Q: What is the target, and where does the binder sit?

A: It is a heterokaryon incompatibility domain-containing protein from Pisolithus, possibly just one domain. The binder, a nanobody, covers a largely hydrophobic helical face and neighbouring strands and polar loops. All structures and changes in binding are computed, not measured.

Q: I number each chain sequentially. The target is: MKLLNVEAVLDQDKGITHARPEIITELDDQTTRYAILSHRWGAEVSYEEMIGLMKMEEHEREEIRQRQGYRKIIKSCEQAMKDGYKWLWNDTCCIDKRSSSELSEAINSIFRWYRNAQVCYTYLHDLDRPTLPPR

The starting nanobody is: EVQLQASGGGLVQAGGSLRLSCAASRSIRSILISGWYRQAPGKQRELVASILSTGMILYPDSVKGRFAISRDNAENTVYLQMNSLKPEDTAVYYCNTLASSRRDFWGQGTQVTVSS

A model of the two together, with the target as the first chain:
């Protein structure tokens, strides 16, 4: 499964440019501790947009950064860092929907990916803070 | 205790349609994903449709374009519309809802039989 590197995403959002950290990494859901972001809010950010963000012109980048989907990813990365998670999953930016092999993997694995998550972040109505699901 | 009730199965001719319903006995908070599985005798259970809390929908190639999953949150019900049914779609169909990483609910199953 593809996972967001929480620290790399937050560094990128702060304008800390680095040649090194990939914001998305392929990892094994059975051996990796990760959080899942489980809500959809407004305009979402795709896989291609997320990996291409630093290569875009400033106006294109800022348009994406103003999206509710982007802001929700950033707030979830902040919460994940506070909770001690290095990795975050989100369906809109962690699945390359143009790849038939990634769609096939997601189809066969999606319930397992949710079951193996350490925590699932959900947003209650208009609150800009994730909540933990009930036990 | 929440229970899932699957219904709408039956006998149908090839090329026909069925609509399955999966009703929860009460509201389930913090739904992450719902889906439909099927199992034919002597075969492994397979996912045939899933709908995420985000509204993302996934189908395997074997049913894509023929099956449609939907959710009615007001009715606590997940639907599976099955069109252009084939004899190989004959199976027991099970609904599943995962709420948080630890609350995993299963329906009893409903038989679908497609005759030629």
């Amino acid at each position: 499964m593809k996972l967001l590197n929480v620290e790399a995403v937050l560094d990128q959002d702060k304008g800390i440019t680095h040649a090194r950290p990939e914001i998305i990494t392929e990892l094994d859901d059975q051996t990796t501790r990760y959080a899942i972001l489980s809500h959809r809010w407004g305009a979402e950010v795709s896989y291609e947009e997320m990996i291409g963000l630093m290569k875009m012109e400033e106006h294109e980048r800022e348009e994406i950064r103003q999206r509710q989907g982007y802001r929700k990813i950033i707030k979830s990365c902040e919460q994940a860092m506070k909770d001690g998670y290095k990795w975050l999953w989100n369906d809109t930016c962690c699945i390359d929907k143009r790849s038939s092999s990634e769609l096939s993997e997601a189809i066969n694995s999606i319930f397992r990916w949710y079951r193996n998550a350490q925590v699932c972040y959900t947003y209650l109505h208009d609150l800009d803070r994730p909540t933990l699901p009930p036990r | 205790e929440v229970q899932l009730q699957a219904s709408g199965g039956g006998l149908v001719q090839a090329g026909g349609s069925l609509r399955l319903s999966c009703a929860a006995s009460r509201s389930i908070r913090s739904i992450l994903i719902s889906g439909w599985y099927r199992q034919a005798p002597g075969k492994q259970r397979e996912l045939v449709a899933s709908i995420l809390s985000t509204g993302m929908i996934l189908y395997p190639d074997s049913v894509k374009g023929r099956f449609a999953i939907s959710r009615d949150n007001a009715e606590n019900t997940v639907y599976l519309q099955m069109n252009s049914l084939k004899p190989e779609d004959t199976a027991v169909y099970y609904c599943n809802t995962l709420a948080s990483s630890r609350r995993d609910f299963w329906g009893q199953g409903t038989q679908v039989t497609v005759s030629s």

What does L52S+S53L do in CDR2? Binder L52 touches target D91, I110 and Y114, while S53 hydrogen-bonds to target S38.

A: Predicted affinity rises, making this variant the parent, the design that receives further substitutions. S52 hydrogen-bonds to target D91, and L53 lies against target S38, H39 and R40. A hydroxyl probably suits the aspartate better than leucine does, though either substitution could outweigh the contacts lost elsewhere, including binder N96's hydrogen bond to target R115.

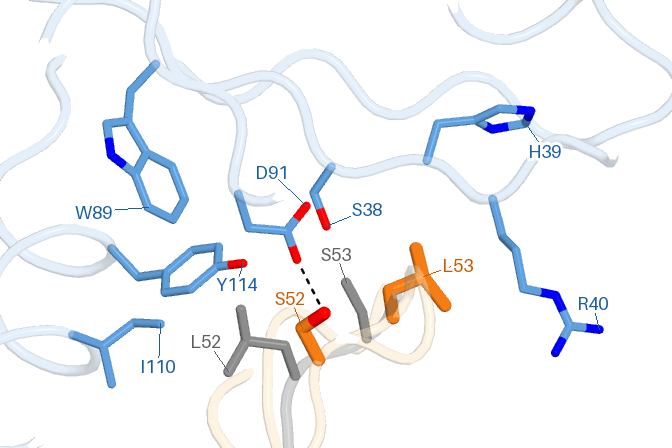
L52S+S53L, with old side chains gray, new ones orange, and target residues including S38, H39, R40 and D91 blue. Only one of the repeated predictions is pictured each time, with dashes for its possible hydrogen bonds; some don't hold up in repeat predictions, and the text doesn't count them.

Q: And L58T+D104R? L58 in CDR2 rests on target A106, I107 and I110, and D104 in CDR3 forms a salt bridge with target R115.

A: It ranks far worse, with no reliable pose to inspect. Plausibly, threonine covers less of the hydrophobic helix while the new arginine repels target R115.

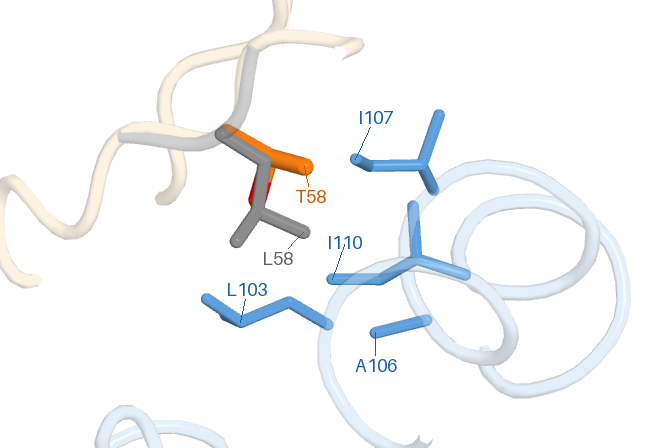
L58T, laid onto the parent's pose, beside target A106, I107 and I110.

Q: What about M56R+D104Y? It replaces the same aspartate along with CDR2's M56, which touches target D91, I95 and K97.

A: Predicted affinity falls. Y104 contacts target F111 and R115, while R56 forms salt bridges with target E44 and D91 but approaches the positive K97. The pose shifts, and binder S52 and T54 lose their hydrogen bonds to target D91, which may cost more than the new bridges provide.

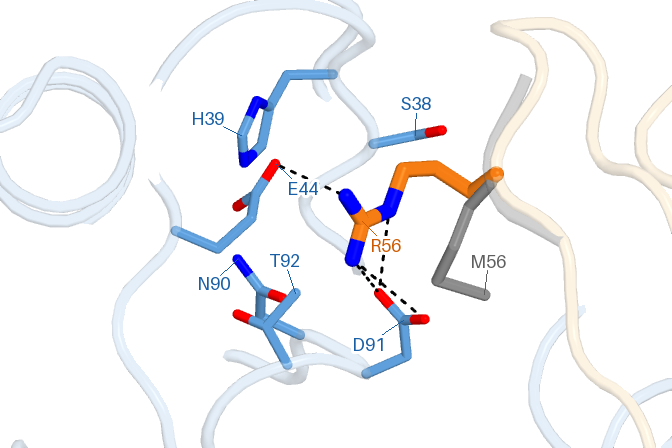
M56R, with the parent laid onto the new pose, near target H39, E44 and D91.

Q: How does R102Y+D104N fare? Besides removing that acid, it replaces a CDR3 arginine that hydrogen-bonds to the backbone of target R115 and A117.

A: It ranks about the same, so the parent stays. Y102 only grazes the target, and N104 has no lasting contact. The salt bridge and those hydrogen bonds appear dispensable here.

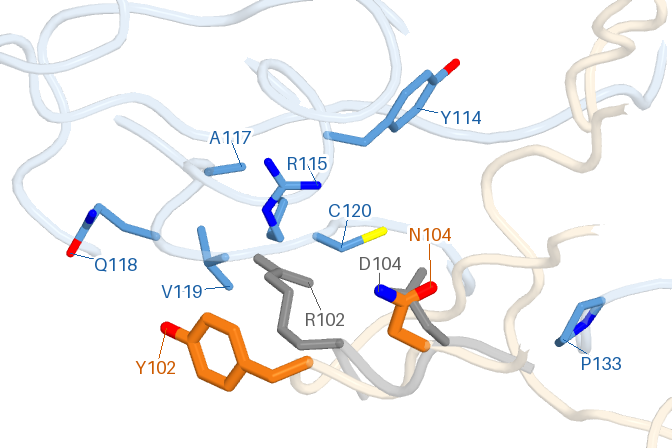
R102Y+D104N beside target R115, A117 and Q118.

Q: What happens with I33S+L98K? I33 in CDR1 meets target I110, F111 and Y114; L98 in CDR3 meets target F111, Y114 and R115.

A: The pair is predicted to impair binding severely, and the nanobody cannot be placed with confidence. A small polar group and a positive charge probably make poor partners for aromatic rings bordered by arginine.

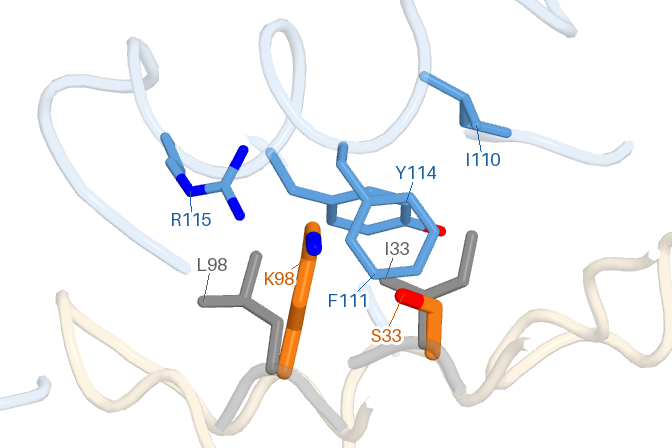
I33S+L98K, laid onto the parent's pose, with target I110, F111, Y114 and R115.

Q: And L58T+N96D? This shortens the leucine on the helix and changes CDR3's N96, which touches target F111.

A: Predicted affinity decreases. D96 still touches target F111, but T58 reaches only target I107. Lost hydrophobic coverage, an acid against an aromatic ring, or both could be responsible.

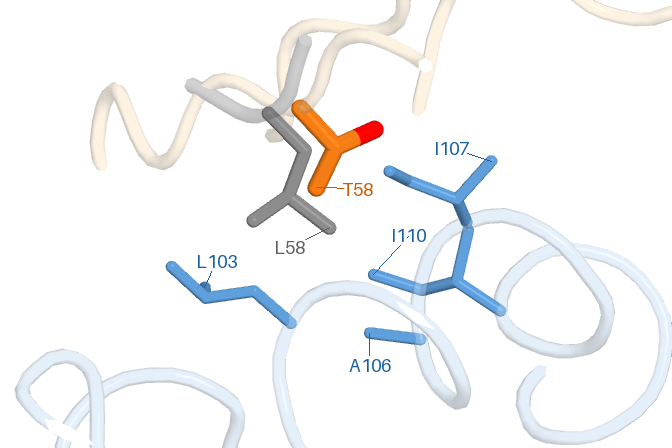
L58T facing target L103, A106, I107 and I110.

Q: What of S34M+G35W, where both original CDR1 residues just brush target F111?

A: This variant ranks far worse and yields no trustworthy pose. Tryptophan may not fit where glycine sits, although its effect is not isolated.

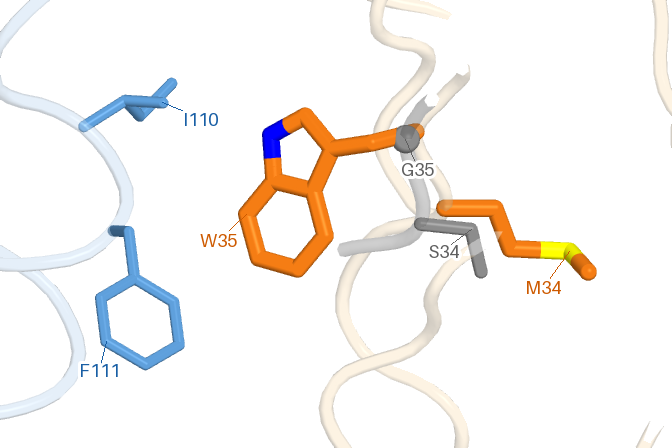
S34M+G35W near target I110 and F111.

Q: How about S30F+S34F? It changes that same serine and CDR1's S30, which has no stable target contact.

A: Predicted affinity is essentially unchanged, and neither substitution is kept. F30 reaches target L124, while F34 hardly engages target F111. Binder L32 regains target C120, but framework P60 loses target I107, so gains and losses may cancel. Position 34 seems to tolerate bulk.

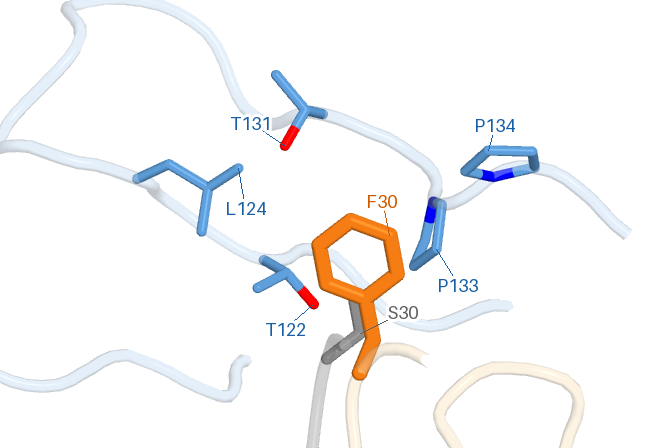
S30F near target T122, L124 and P133.

Q: What does I33F+L98E do to the aliphatic pair covering target F111 and Y114?

A: Predicted affinity falls sharply, leaving the pose uncertain. Phenylalanine may crowd the target's rings, and glutamate would be costly to bury against them.

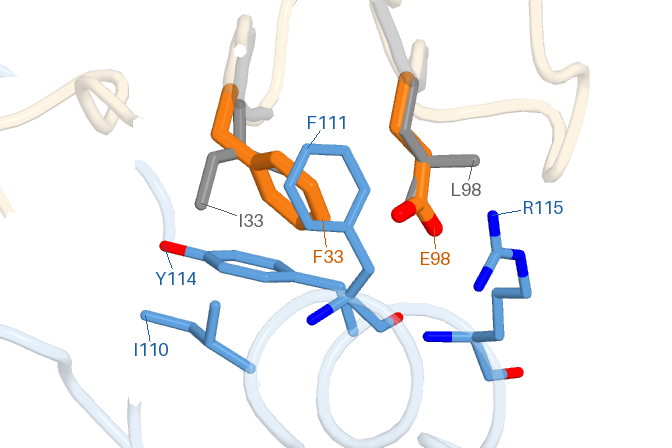
I33F+L98E, laid onto the parent's pose, with target I110, F111, Y114 and R115.

Q: And I31T+L53T? I31 in CDR1 skims target S38, while L53 contacts target S38, H39 and R40.

A: The ranking holds about level, and the parent is retained. T31 still skims target S38, and T53 keeps target H39 and R40. Leucine therefore seems unnecessary at binder position 53.

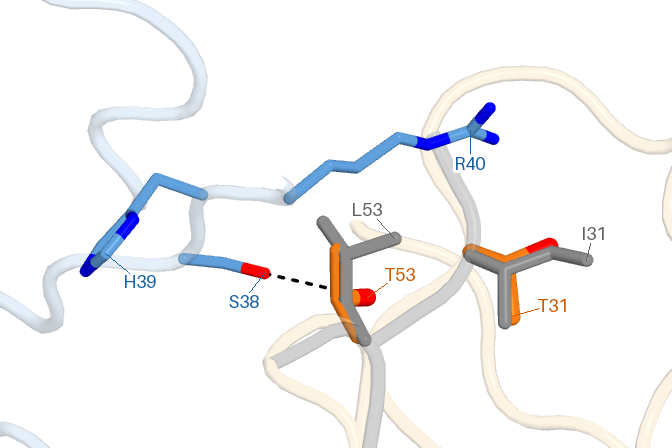
I31T+L53T beside target S38, H39 and R40.

Q: What about L32N+T54L? L32 in CDR1 touches target Y114; T54 in CDR2 hydrogen-bonds to target D91 and touches T92.

A: It ranks far worse. N32 still meets target Y114, and L54 contacts target H39, R40, D91 and T92, but without the hydrogen bond. The likely problem is mismatched chemistry: a hydrocarbon against an acid, a polar amide against a ring, or both.

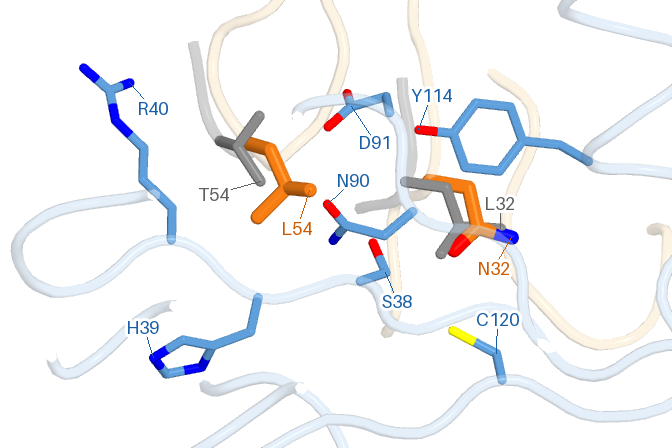
L32N+T54L among target H39, R40, D91 and Y114.

Q: How does G35Y+S100R compare? G35 lies at the edge of target F111, and CDR3's S100 rests against target C120 and P133.

A: Predicted affinity decreases steeply, and no dependable pose emerges. Either large side chain could clash. Both variants with an aromatic at binder position 35 fare badly, suggesting limited room there.

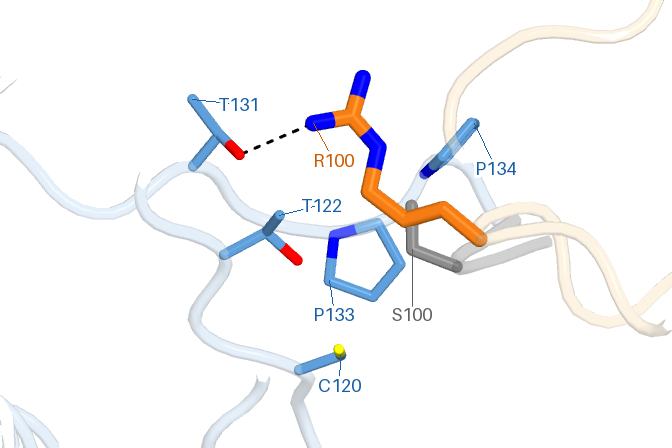
S100R near target C120, T122 and P133.

Q: And T54S+L98V? These trim the threonine bonded to target D91 and the leucine touching target F111, Y114 and R115.

A: The pair is predicted to improve binding and is carried into the new parent. S54 keeps the bond to target D91 and adds a backbone-to-backbone hydrogen bond with target H39. V98 touches only target F111, but binder L32, S50 and D104 gain contact with target C120, F111 and R115, respectively. Smaller side chains of similar chemistry may let the surfaces settle together.

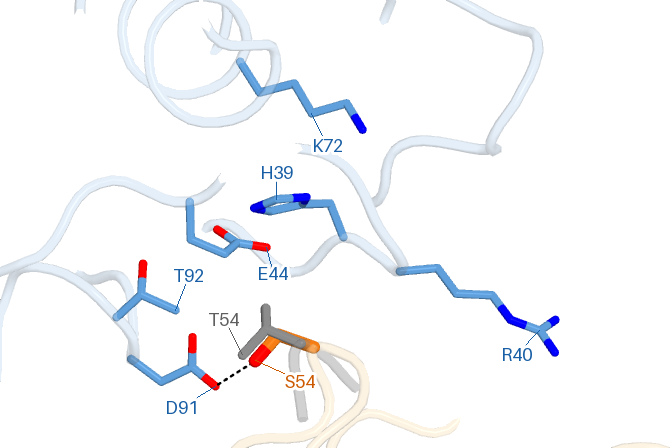
T54S beside target H39, R40, D91 and T92.

Q: What comes of L58R+S101D? L58 covers target A106, I107 and I110, whereas CDR3's S101 has no persistent contact.

A: It ranks far worse than the parent. R58 hydrogen-bonds to the backbone of target D91 but retains only I110 on the helix, and D101 finds no partner. Binder M56 also trades target I95 for T92. As with L58T, lost hydrophobic coverage is a plausible cause.

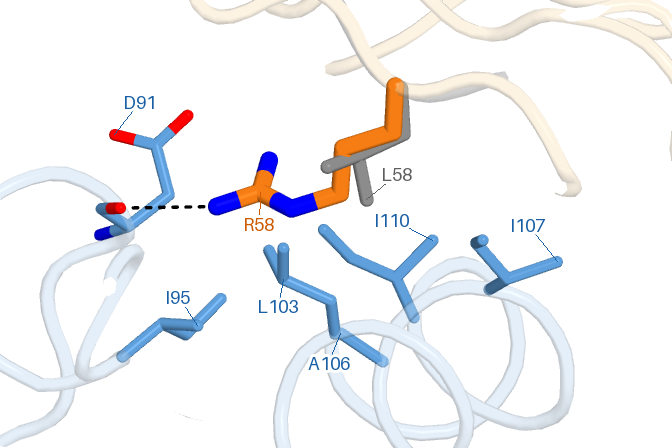
L58R with target D91, A106, I107 and I110.

Q: What about I33V+V98I? I33 spans target I110, F111 and Y114, and V98 touches target F111.

A: Predicted affinity hardly moves, so the parent stands. V33 loses target I110, I98 gains target Y114, and binder D104 loses some contact with target R115. This patch seems to accept modest aliphatic exchanges.

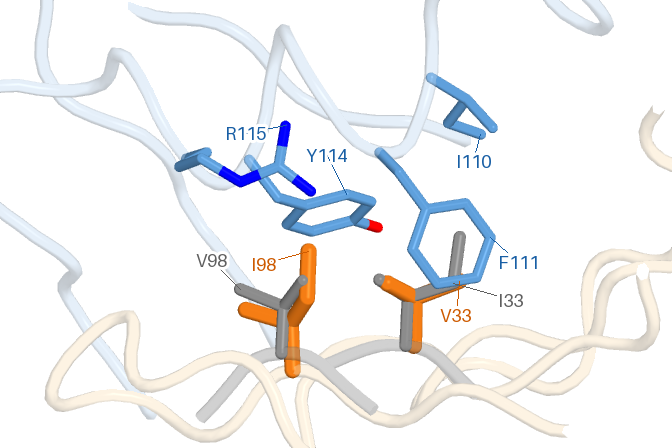
I33V+V98I against target I110, F111, Y114 and R115.

Q: And R29D+D104E? R29 in CDR1 makes no consistent contact, while D104 lies against target R115 in a salt bridge.

A: Predicted affinity increases, and both substitutions are kept. D29 likewise has no steady partner, and E104 preserves the interactions with target R115. The contacts do not explain the gain; glutamate's reach or the more negative overall charge might contribute.

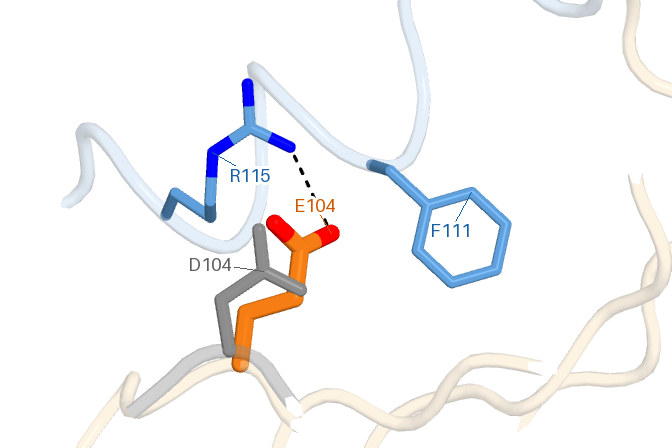
D104E beside target F111 and R115.

Q: Which design ranks best overall?

A: The one carrying R29D+L52S+S53L+T54S+L98V+D104E, which ranks far better than the start and has a confidently predicted interface. Its sequence is: EVQLQASGGGLVQAGGSLRLSCAASRSIDSILISGWYRQAPGKQRELVASISLSGMILYPDSVKGRFAISRDNAENTVYLQMNSLKPEDTAVYYCNTVASSRREFWGQGTQVTVSS

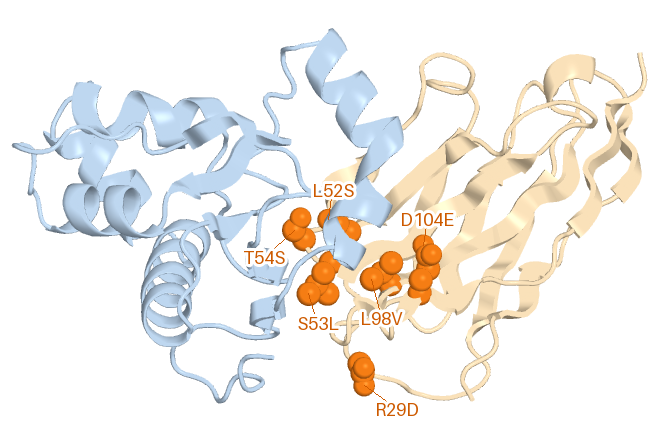
The final complex, with the target pale blue, the binder pale orange, and side chains that differ from the start as orange spheres.

Q: What does this target want from a binder?

A: The predictions favor hydrophobic coverage of target I107, I110, F111 and Y114, using aliphatic side chains at binder positions 32, 33, 58 and 98, supported by framework Y37 and L47. Beside target D91, they favor small hydrogen-bond donors, binder S52 and S54, with M56 nearby. Binder E104 suits target R115, though an acid there seems optional.

Because the substitutions come in pairs, individual effects remain inferences. Still, the predictions disfavor variants that put polar or charged groups on the hydrophobic face, aromatic bulk at binder 33 or 35, leucine at 54, or arginine near the target's positive K97 and R115.